# Reading a nanobody interface on a HicB-like antitoxin

The target is a protein from Candidatus Curtissbacteria, annotated as containing a HicB-like antitoxin domain. The site spans several strands, their neighboring loops and a helical face.

Target sequence: MKFVSDQYTFRVIFESDEGGYHAYVPVLVGCHTWGKTLEEVRENIREAIKSHVGSLIKDGQKVPAEIGFEGLEIFSANELQSPRA

Starting nanobody (VHH): QVQLQESGGGLVQAGGSLRLSCATSTHLSGGYFMAWFRQAPGKEREFVAVLDWSGRYTDYANSVKNRFTISRDNAKNTVYLQMNSLKPEDTAVYYCAATDGSLSLAFDEDYDNWGQGTQVTVSS

The predicted pose of the binder on its target:
Amino acid sequence: MKFVSDQYTFRVIFESDEGGYHAYVPVLVGCHTWGKTLEEVRENIREAIKSHVGSLIKDGQKVPAEIGFEGLEIFSANELQSPRA
Amino acid sequence: QVQLQESGGGLVQAGGSLRLSCATSTHLSGGYFMAWFRQAPGKEREFVAVLDWSGRYTDYANSVKNRFTISRDNAKNTVYLQMNSLKPEDTAVYYCAATDGSLSLAFDEDYDNWGQGTQVTVSS
Repeated sequence: MKFVSDQYTFRVIFESDEGGYHAYVPVLVGCHTWGKTLEEVRENIREAIKSHVGSLIKDGQKVPAEIGFEGLEIFSANELQSPRA
Repeated sequence: QVQLQESGGGLVQAGGSLRLSCATSTHLSGGYFMAWFRQAPGKEREFVAVLDWSGRYTDYANSVKNRFTISRDNAKNTVYLQMNSLKPEDTAVYYCAATDGSLSLAFDEDYDNWGQGTQVTVSS
């Protein structure tokens, strides 16, 4: 195994989907899972990441690095009113 | 327990198109994932594409991105792989696979139901 750090960070996207939750990891192509509850899908995606990274290493492939960040920006309706109308 | 049957393989000239089909023995529900893998002679079986059964989420191997499209027809219990701009290196046996509880979806050990495969040969 070749790790370059003591910690690795992966962004995970969680969305409601068809009576449960879908989760995926944008930098890990094909790393998707589903769970009936949010608690279940959180556990499933952690295991999916470990399995995916383990398979990459077994196959001699590089583990992709997370190079981006996400944020939430909150606006009031008043802030979104446009003077161009 | 889900039975899978591939069809639609054949011989095609480079630059051509094929559509593969994978029929499932039963109607699948949320939580299922369907994938295509392929195996060229002398190589390990490799991931091609995955689709969740809702149809909202797809992902593709980089080698086929923008050329192949995975889709489904819920009324026919069928998943498709539309393959365009085919190259000789796409020559392989193509397998469909399914799972309902996998941890990761990009590796063949992630799937517990497999079809028998259909040959795709891309000439010259």

Numbering runs sequentially along each chain, with no antibody scheme. All structures and outcomes here come from computation on the predicted interface, and none is measured. Each variant makes one swap in the running best and is compared against it.

## Around the target's His52 and Gly30

Modeling suggests that S104D costs the binder affinity. Its Ser104, in CDR3, hydrogen bonds to the target's His52 and rests against it. With Asp, the complex has no reliable predicted arrangement. A charged carboxylate may be harder to bury here than a small hydroxyl.

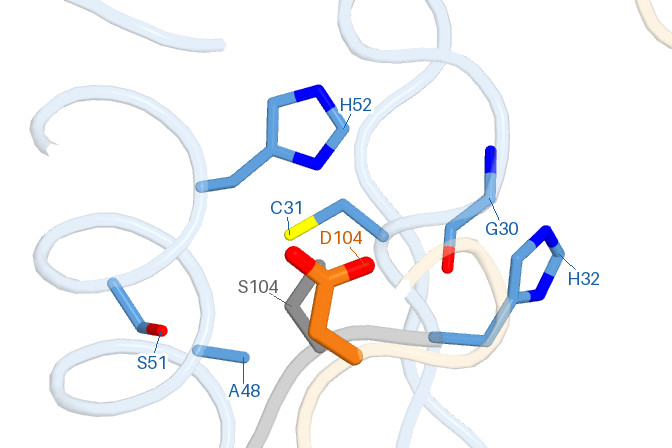
S104D near target Ser51 and His52, with the old side chain gray, the new one orange and target residues blue. In every panel, a dashed line is a polar contact in that particular model; a bond that most other predictions lack is treated as absent in the text.

Scoring D59N suggests poorer binding. The binder's Asp59, in CDR2, lies against target Val29 and Gly30 and hydrogen bonds to His32 and the Gly30 backbone. Asn is nearly the same shape, yet its binding mode is uncertain. The site may need the charge, or two acceptor oxygens.

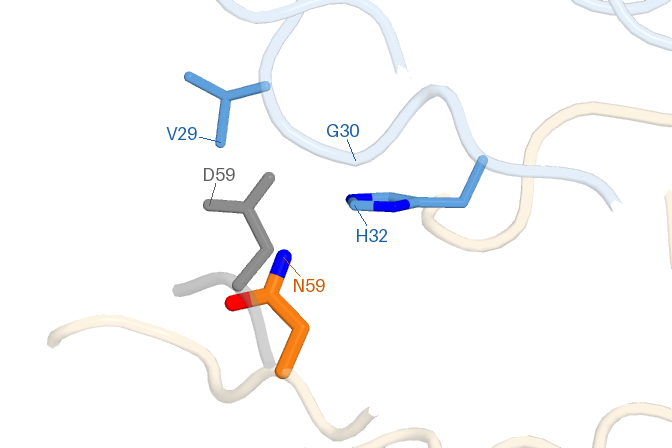
D59N beside target Val29, Gly30 and His32.

Should the binder carry A106N, its affinity is expected to fall. Ala106 in CDR3 sits against the target's Gly30, and the Asn variant finds no convincing fit. Glycine lets a partner come very close, so there may be room for little beyond a methyl group.

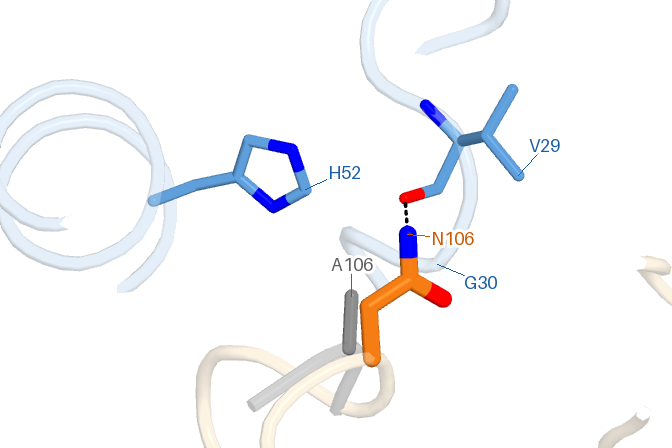
A106N with target Val29, Gly30 and His52.

## The acidic patch and the central strands

Versus the running best, the S54R variant is probably the stronger binder. Ser54 in CDR2 only grazes the target's Asp17 and Glu18, while Arg forms a salt bridge with Asp17. The binder's Arg56 gives up its own bridge to Asp17, and its Tyr57 stops touching that residue. A long, positive side chain seems to suit this acidic patch enough to offset those losses, and S54R is carried forward.

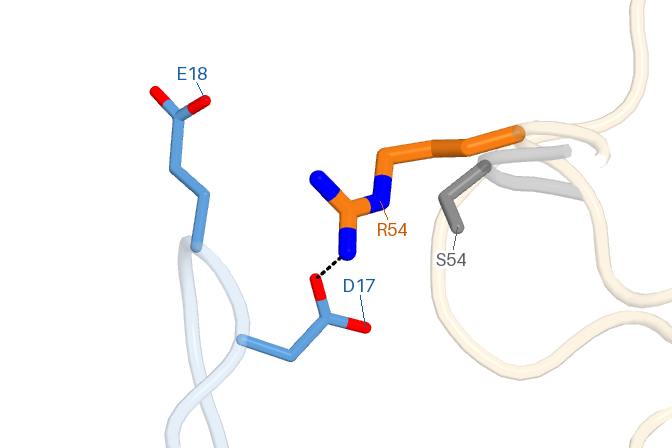
S54R facing target Asp17 and Glu18.

Predicted binding strength for F33L seems lower than for the running best. Phe33 in CDR1 nestles among the target's His22, His32, Thr33 and Trp34. Leu gives no dependable model of the complex. It is still hydrophobic, but probably cannot replace a flat ring among these mostly aromatic neighbors.

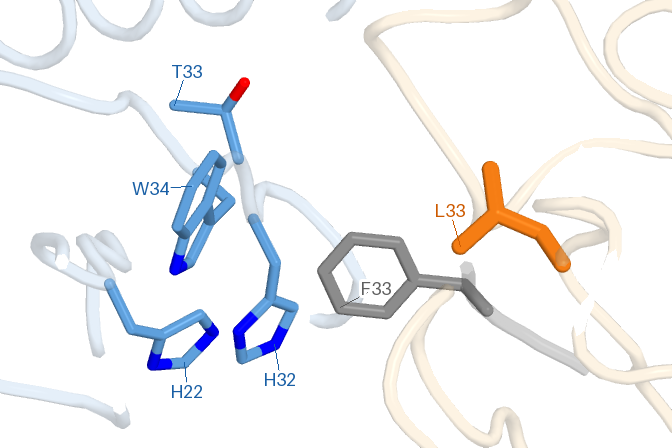
F33L among target His22, His32, Thr33 and Trp34.

With D59F, modeling suggests a large loss of affinity. Phe cannot make the side-chain hydrogen bonds that the binder's Asp59 forms with target Gly30 and His32, and no clear docking emerges. Extra bulk on top of the missing bonds may explain the size of the drop.

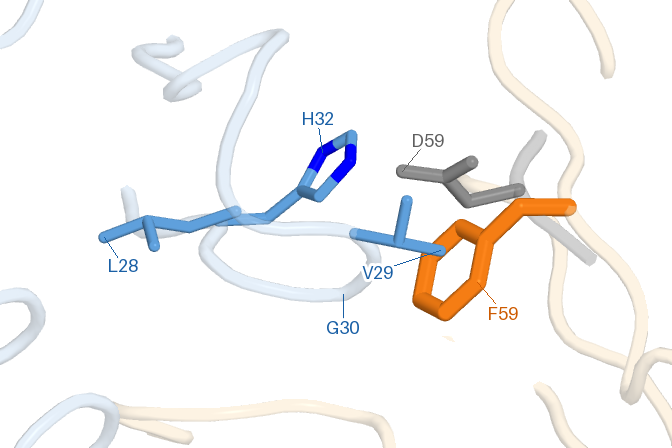
D59F near target Leu28, Val29, Gly30 and His32.

Scoring S104E points to much poorer binding. The serine's contact with target His52 gives way to an unresolved interface. Glu repeats the charge of Asp on a longer side chain, which is consistent with a cramped spot that suits neither.

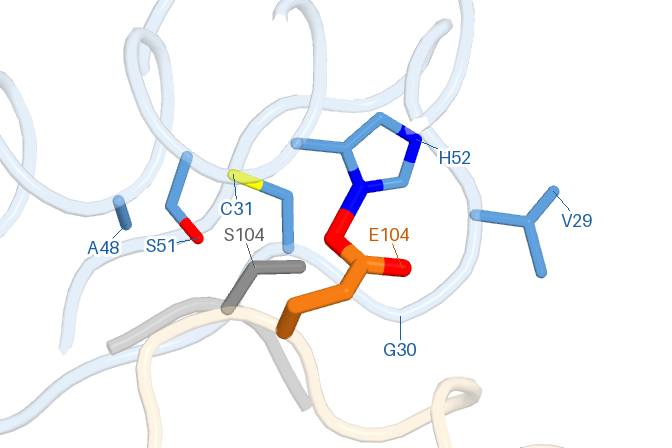
S104E with target Cys31, Ala48, Ser51 and His52.

If the binder carries S102R, its predicted affinity rises. Ser102 in CDR3 has no consistent contact with the target. Arg leans on target Asn44 and hydrogen bonds to the Trp34 backbone, so the gain plausibly comes from engaging an idle position. S102R joins S54R in the running best.

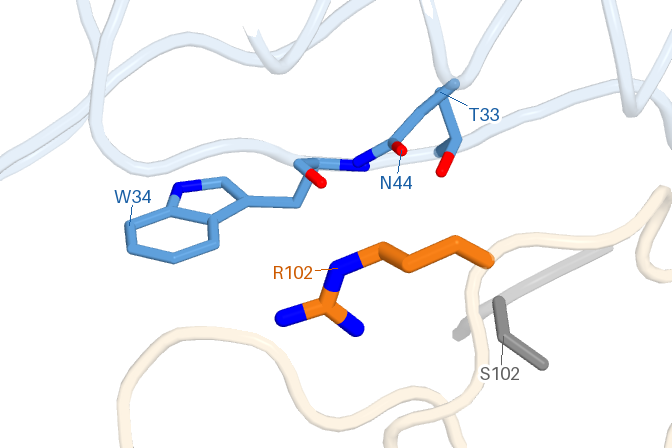
S102R near target Thr33, Trp34 and Asn44.

Next to the running best, L105W is probably a far weaker binder. Leu105 in CDR3 packs against target His32, while its backbone hydrogen bonds to the backbone of Gly30. The Trp variant cannot be placed with confidence, perhaps because its double ring crowds that close main-chain pairing.

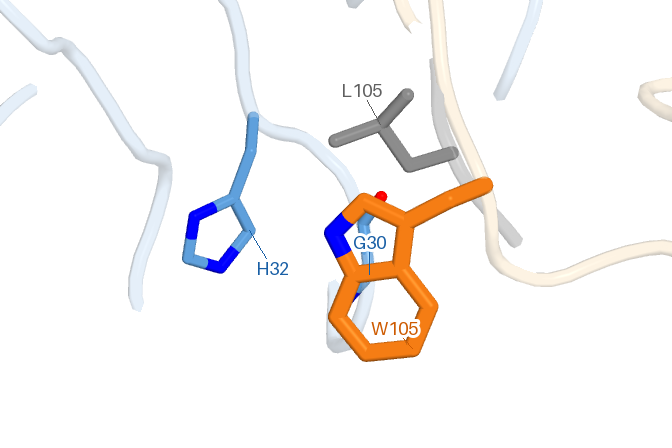
L105W beside target Gly30 and His32.

## CDR2 on the strands, CDR3 toward the helices

Binding looks weaker for Y57Q than for the running best in the prediction. Tyr57 in CDR2 hydrogen bonds to target Glu15 and lies against Glu15, His22 and Tyr24. Gln keeps the bond, but of that packing only His22 remains.

Elsewhere, binder Phe33 loses target His32, binder Asp59 loses target Val29, and binder Glu44 ends up near the like-charged target Asp59. The hydrogen bond alone does not appear to replace the ring.

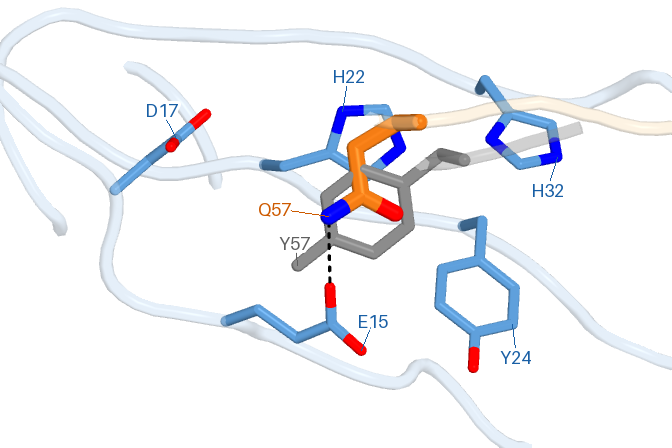
Y57Q with target Glu15, His22 and Tyr24.

Modeling suggests that D52Y sharply lowers affinity. The binder's Asp52, in CDR2, sits close to the target's Asp17, so removing its charge might seem helpful. Yet the Tyr variant has no trustworthy bound structure. The contacts do not explain this, though Tyr may be too large or Asp may support the loop's shape.

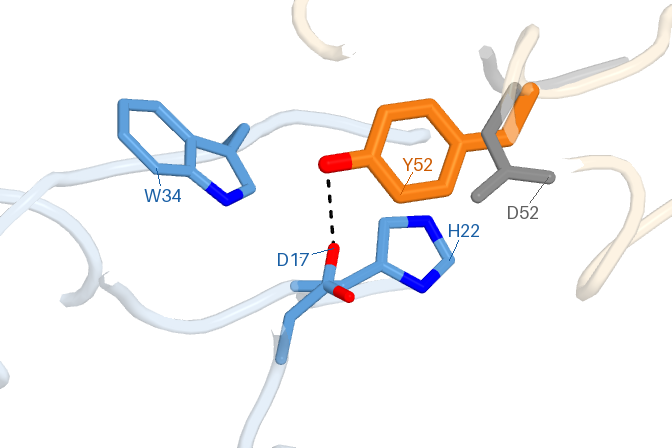
D52Y near target Asp17, His22 and Trp34.

Scoring A106R suggests far poorer binding. Where Ala fits against target Gly30, Arg leaves the binder's placement in doubt. Both replacements are larger and more polar than Ala, and the longer one fares worse, as would be expected in a tight space.

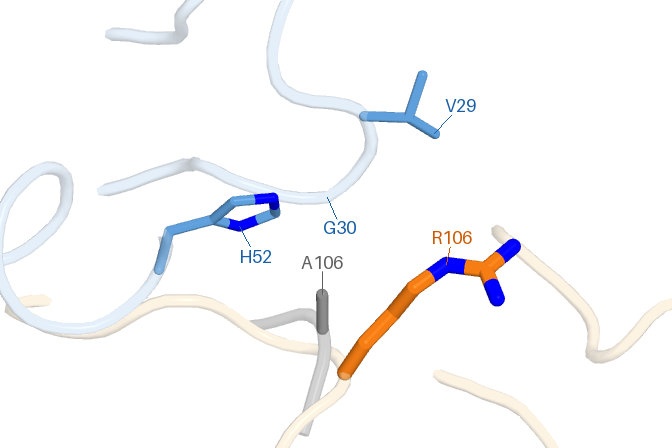
A106R with target Val29, Gly30 and His52.

Should the binder carry R102T, its affinity is predicted to hold roughly steady. Thr loses the hydrogen bond to the target's Trp34 backbone but still touches Asn44. Arg and Thr share that contact and the original Ser lacks it, so it may matter more than the charge or the bond. The running best keeps Arg102.

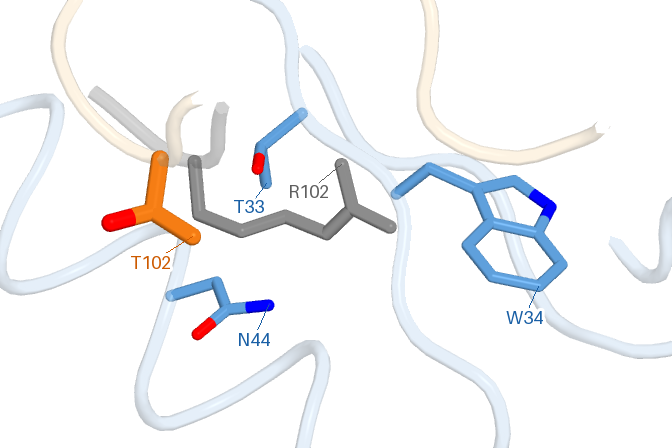
R102T near target Thr33, Trp34 and Asn44.

## Along the target's Gly30 to Trp34 stretch and its neighbors

Against the running best, the L105Y variant is likely the weaker binder. Tyr preserves both the backbone bond to target Gly30 and the packing on His32, but the binder's Phe33 loses touch with target Trp34. As with Trp, a ring here may be awkward, in this case subtly shifting the neighboring contacts.

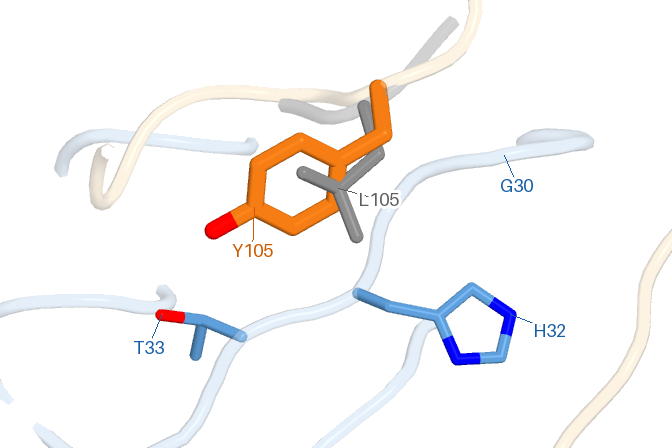
L105Y beside target Gly30, His32 and Thr33.

Computed binding strength for S104L falls far below that of the running best. Leu packs against target Ser51 and His52 but loses the serine's hydrogen bond to His52. Binder Arg102 gains a backbone bond to target Thr33, and binder Leu103 picks up Glu47 and Ala48 on the target.

These added contacts do not rescue the variant. Together with the Asp and Glu results, this suggests that position 104 needs a small, neutral hydrogen-bonding group.

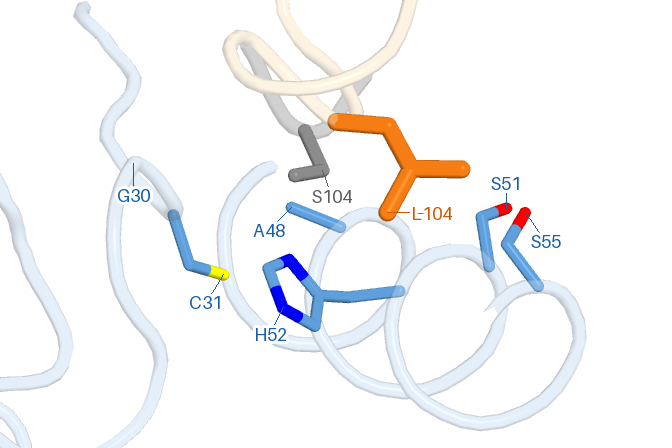
S104L with target Ala48, Ser51, His52 and Ser55.

Upon F33N, the modeled binder loses affinity. Asn only brushes target His32, giving up the ring's broad packing. The binder's Tyr57 leaves target Glu15 for His32 and the Gly30 backbone. Binder Arg102 gains a backbone bond to target Thr33, and binder Asp52 no longer sits near target Asp17. The rearrangement hints that Phe33 also helps keep CDR2 in position.

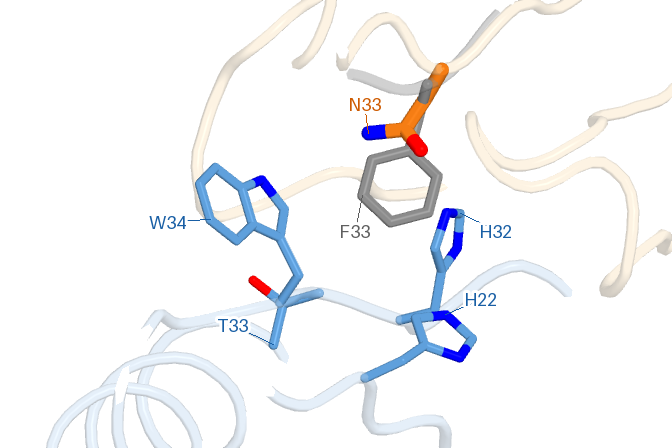
F33N among target His22, His32, Thr33 and Trp34.

Scoring Y57K suggests weaker binding. Lys turns the hydrogen bond with target Glu15 into a salt bridge and still touches His22, but no longer packs against Glu15 or Tyr24. Gln loses the same packing, so the ring's surface seems worth more here than a complementary charge.

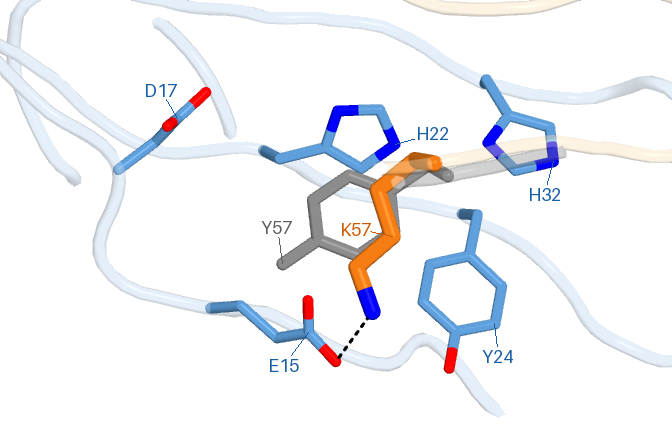
Y57K with target Glu15, His22 and Tyr24.

With L105K, the binder's affinity is expected to rise substantially. Lys keeps the backbone bond to target Gly30 and the packing on His32, and adds a hydrogen bond to the His32 backbone. Nearby, binder Ala106 gains its own main-chain bond to target Gly30, Arg102 a backbone bond to target Thr33, and Leu103 a contact with target Glu47.

A slender chain with a polar tip probably lets CDR3 settle more closely than Leu or the aromatic rings allow. L105K enters the running best.

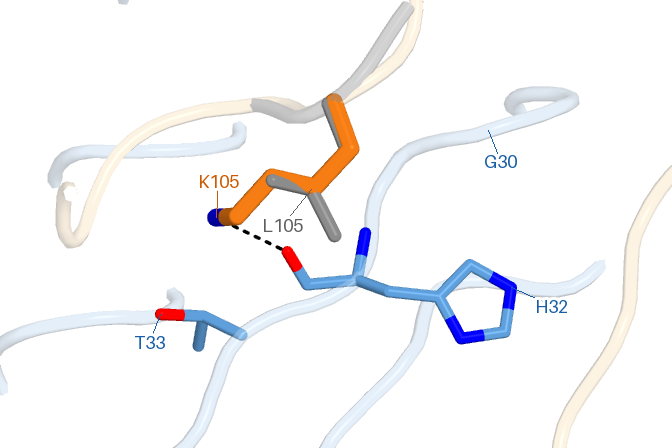
L105K beside target Gly30, His32 and Thr33.

## What the target wants from a binder

The best design overall combines S54R, S102R and L105K. It is predicted to bind far better than the starting nanobody, and its interface is modeled with confidence.

Final sequence: QVQLQESGGGLVQAGGSLRLSCATSTHLSGGYFMAWFRQAPGKEREFVAVLDWRGRYTDYANSVKNRFTISRDNAKNTVYLQMNSLKPEDTAVYYCAATDGRLSKAFDEDYDNWGQGTQVTVSS

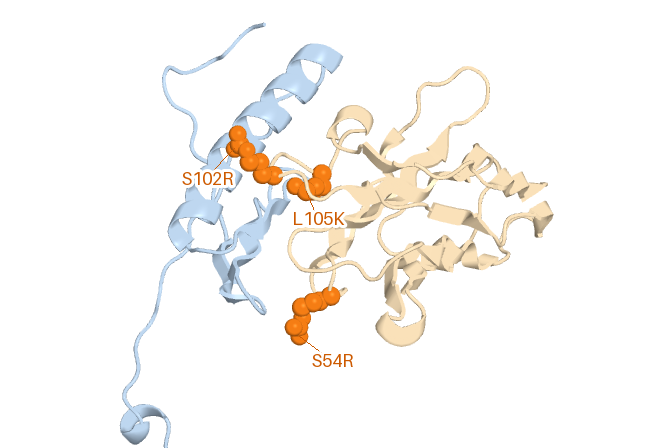
The final complex, with the target pale blue, the binder pale orange and the side chains that differ from the start as orange spheres.

On the strands, the predictions favor aromatic rings at binder positions 33 and 57, and Asp at binder position 59 to bond with target Gly30 and His32. The acidic patch suits positive charge. In the final model, binder Arg54 bridges to target Asp17 and Glu18, and Arg56 again pairs with Asp17.

In CDR3, they favor a close approach to the target's backbone, with flexible Lys at 105, compact Ala at 106 and Ser at 104 for target His52. Position 102 accepts Arg or Thr, both of which reach target Asn44. Binder Leu103, Phe107 and Glu109 also contact the helical face, but no variant tests them.

The predictions argue against giving up the rings at binder positions 33 and 57, placing rings at 52, 59 or 105, or enlarging 104 or 106. Even Asn in place of the binder's Asp59 is disfavored, and an extra contact or salt bridge is a poor guide when it costs an existing fit.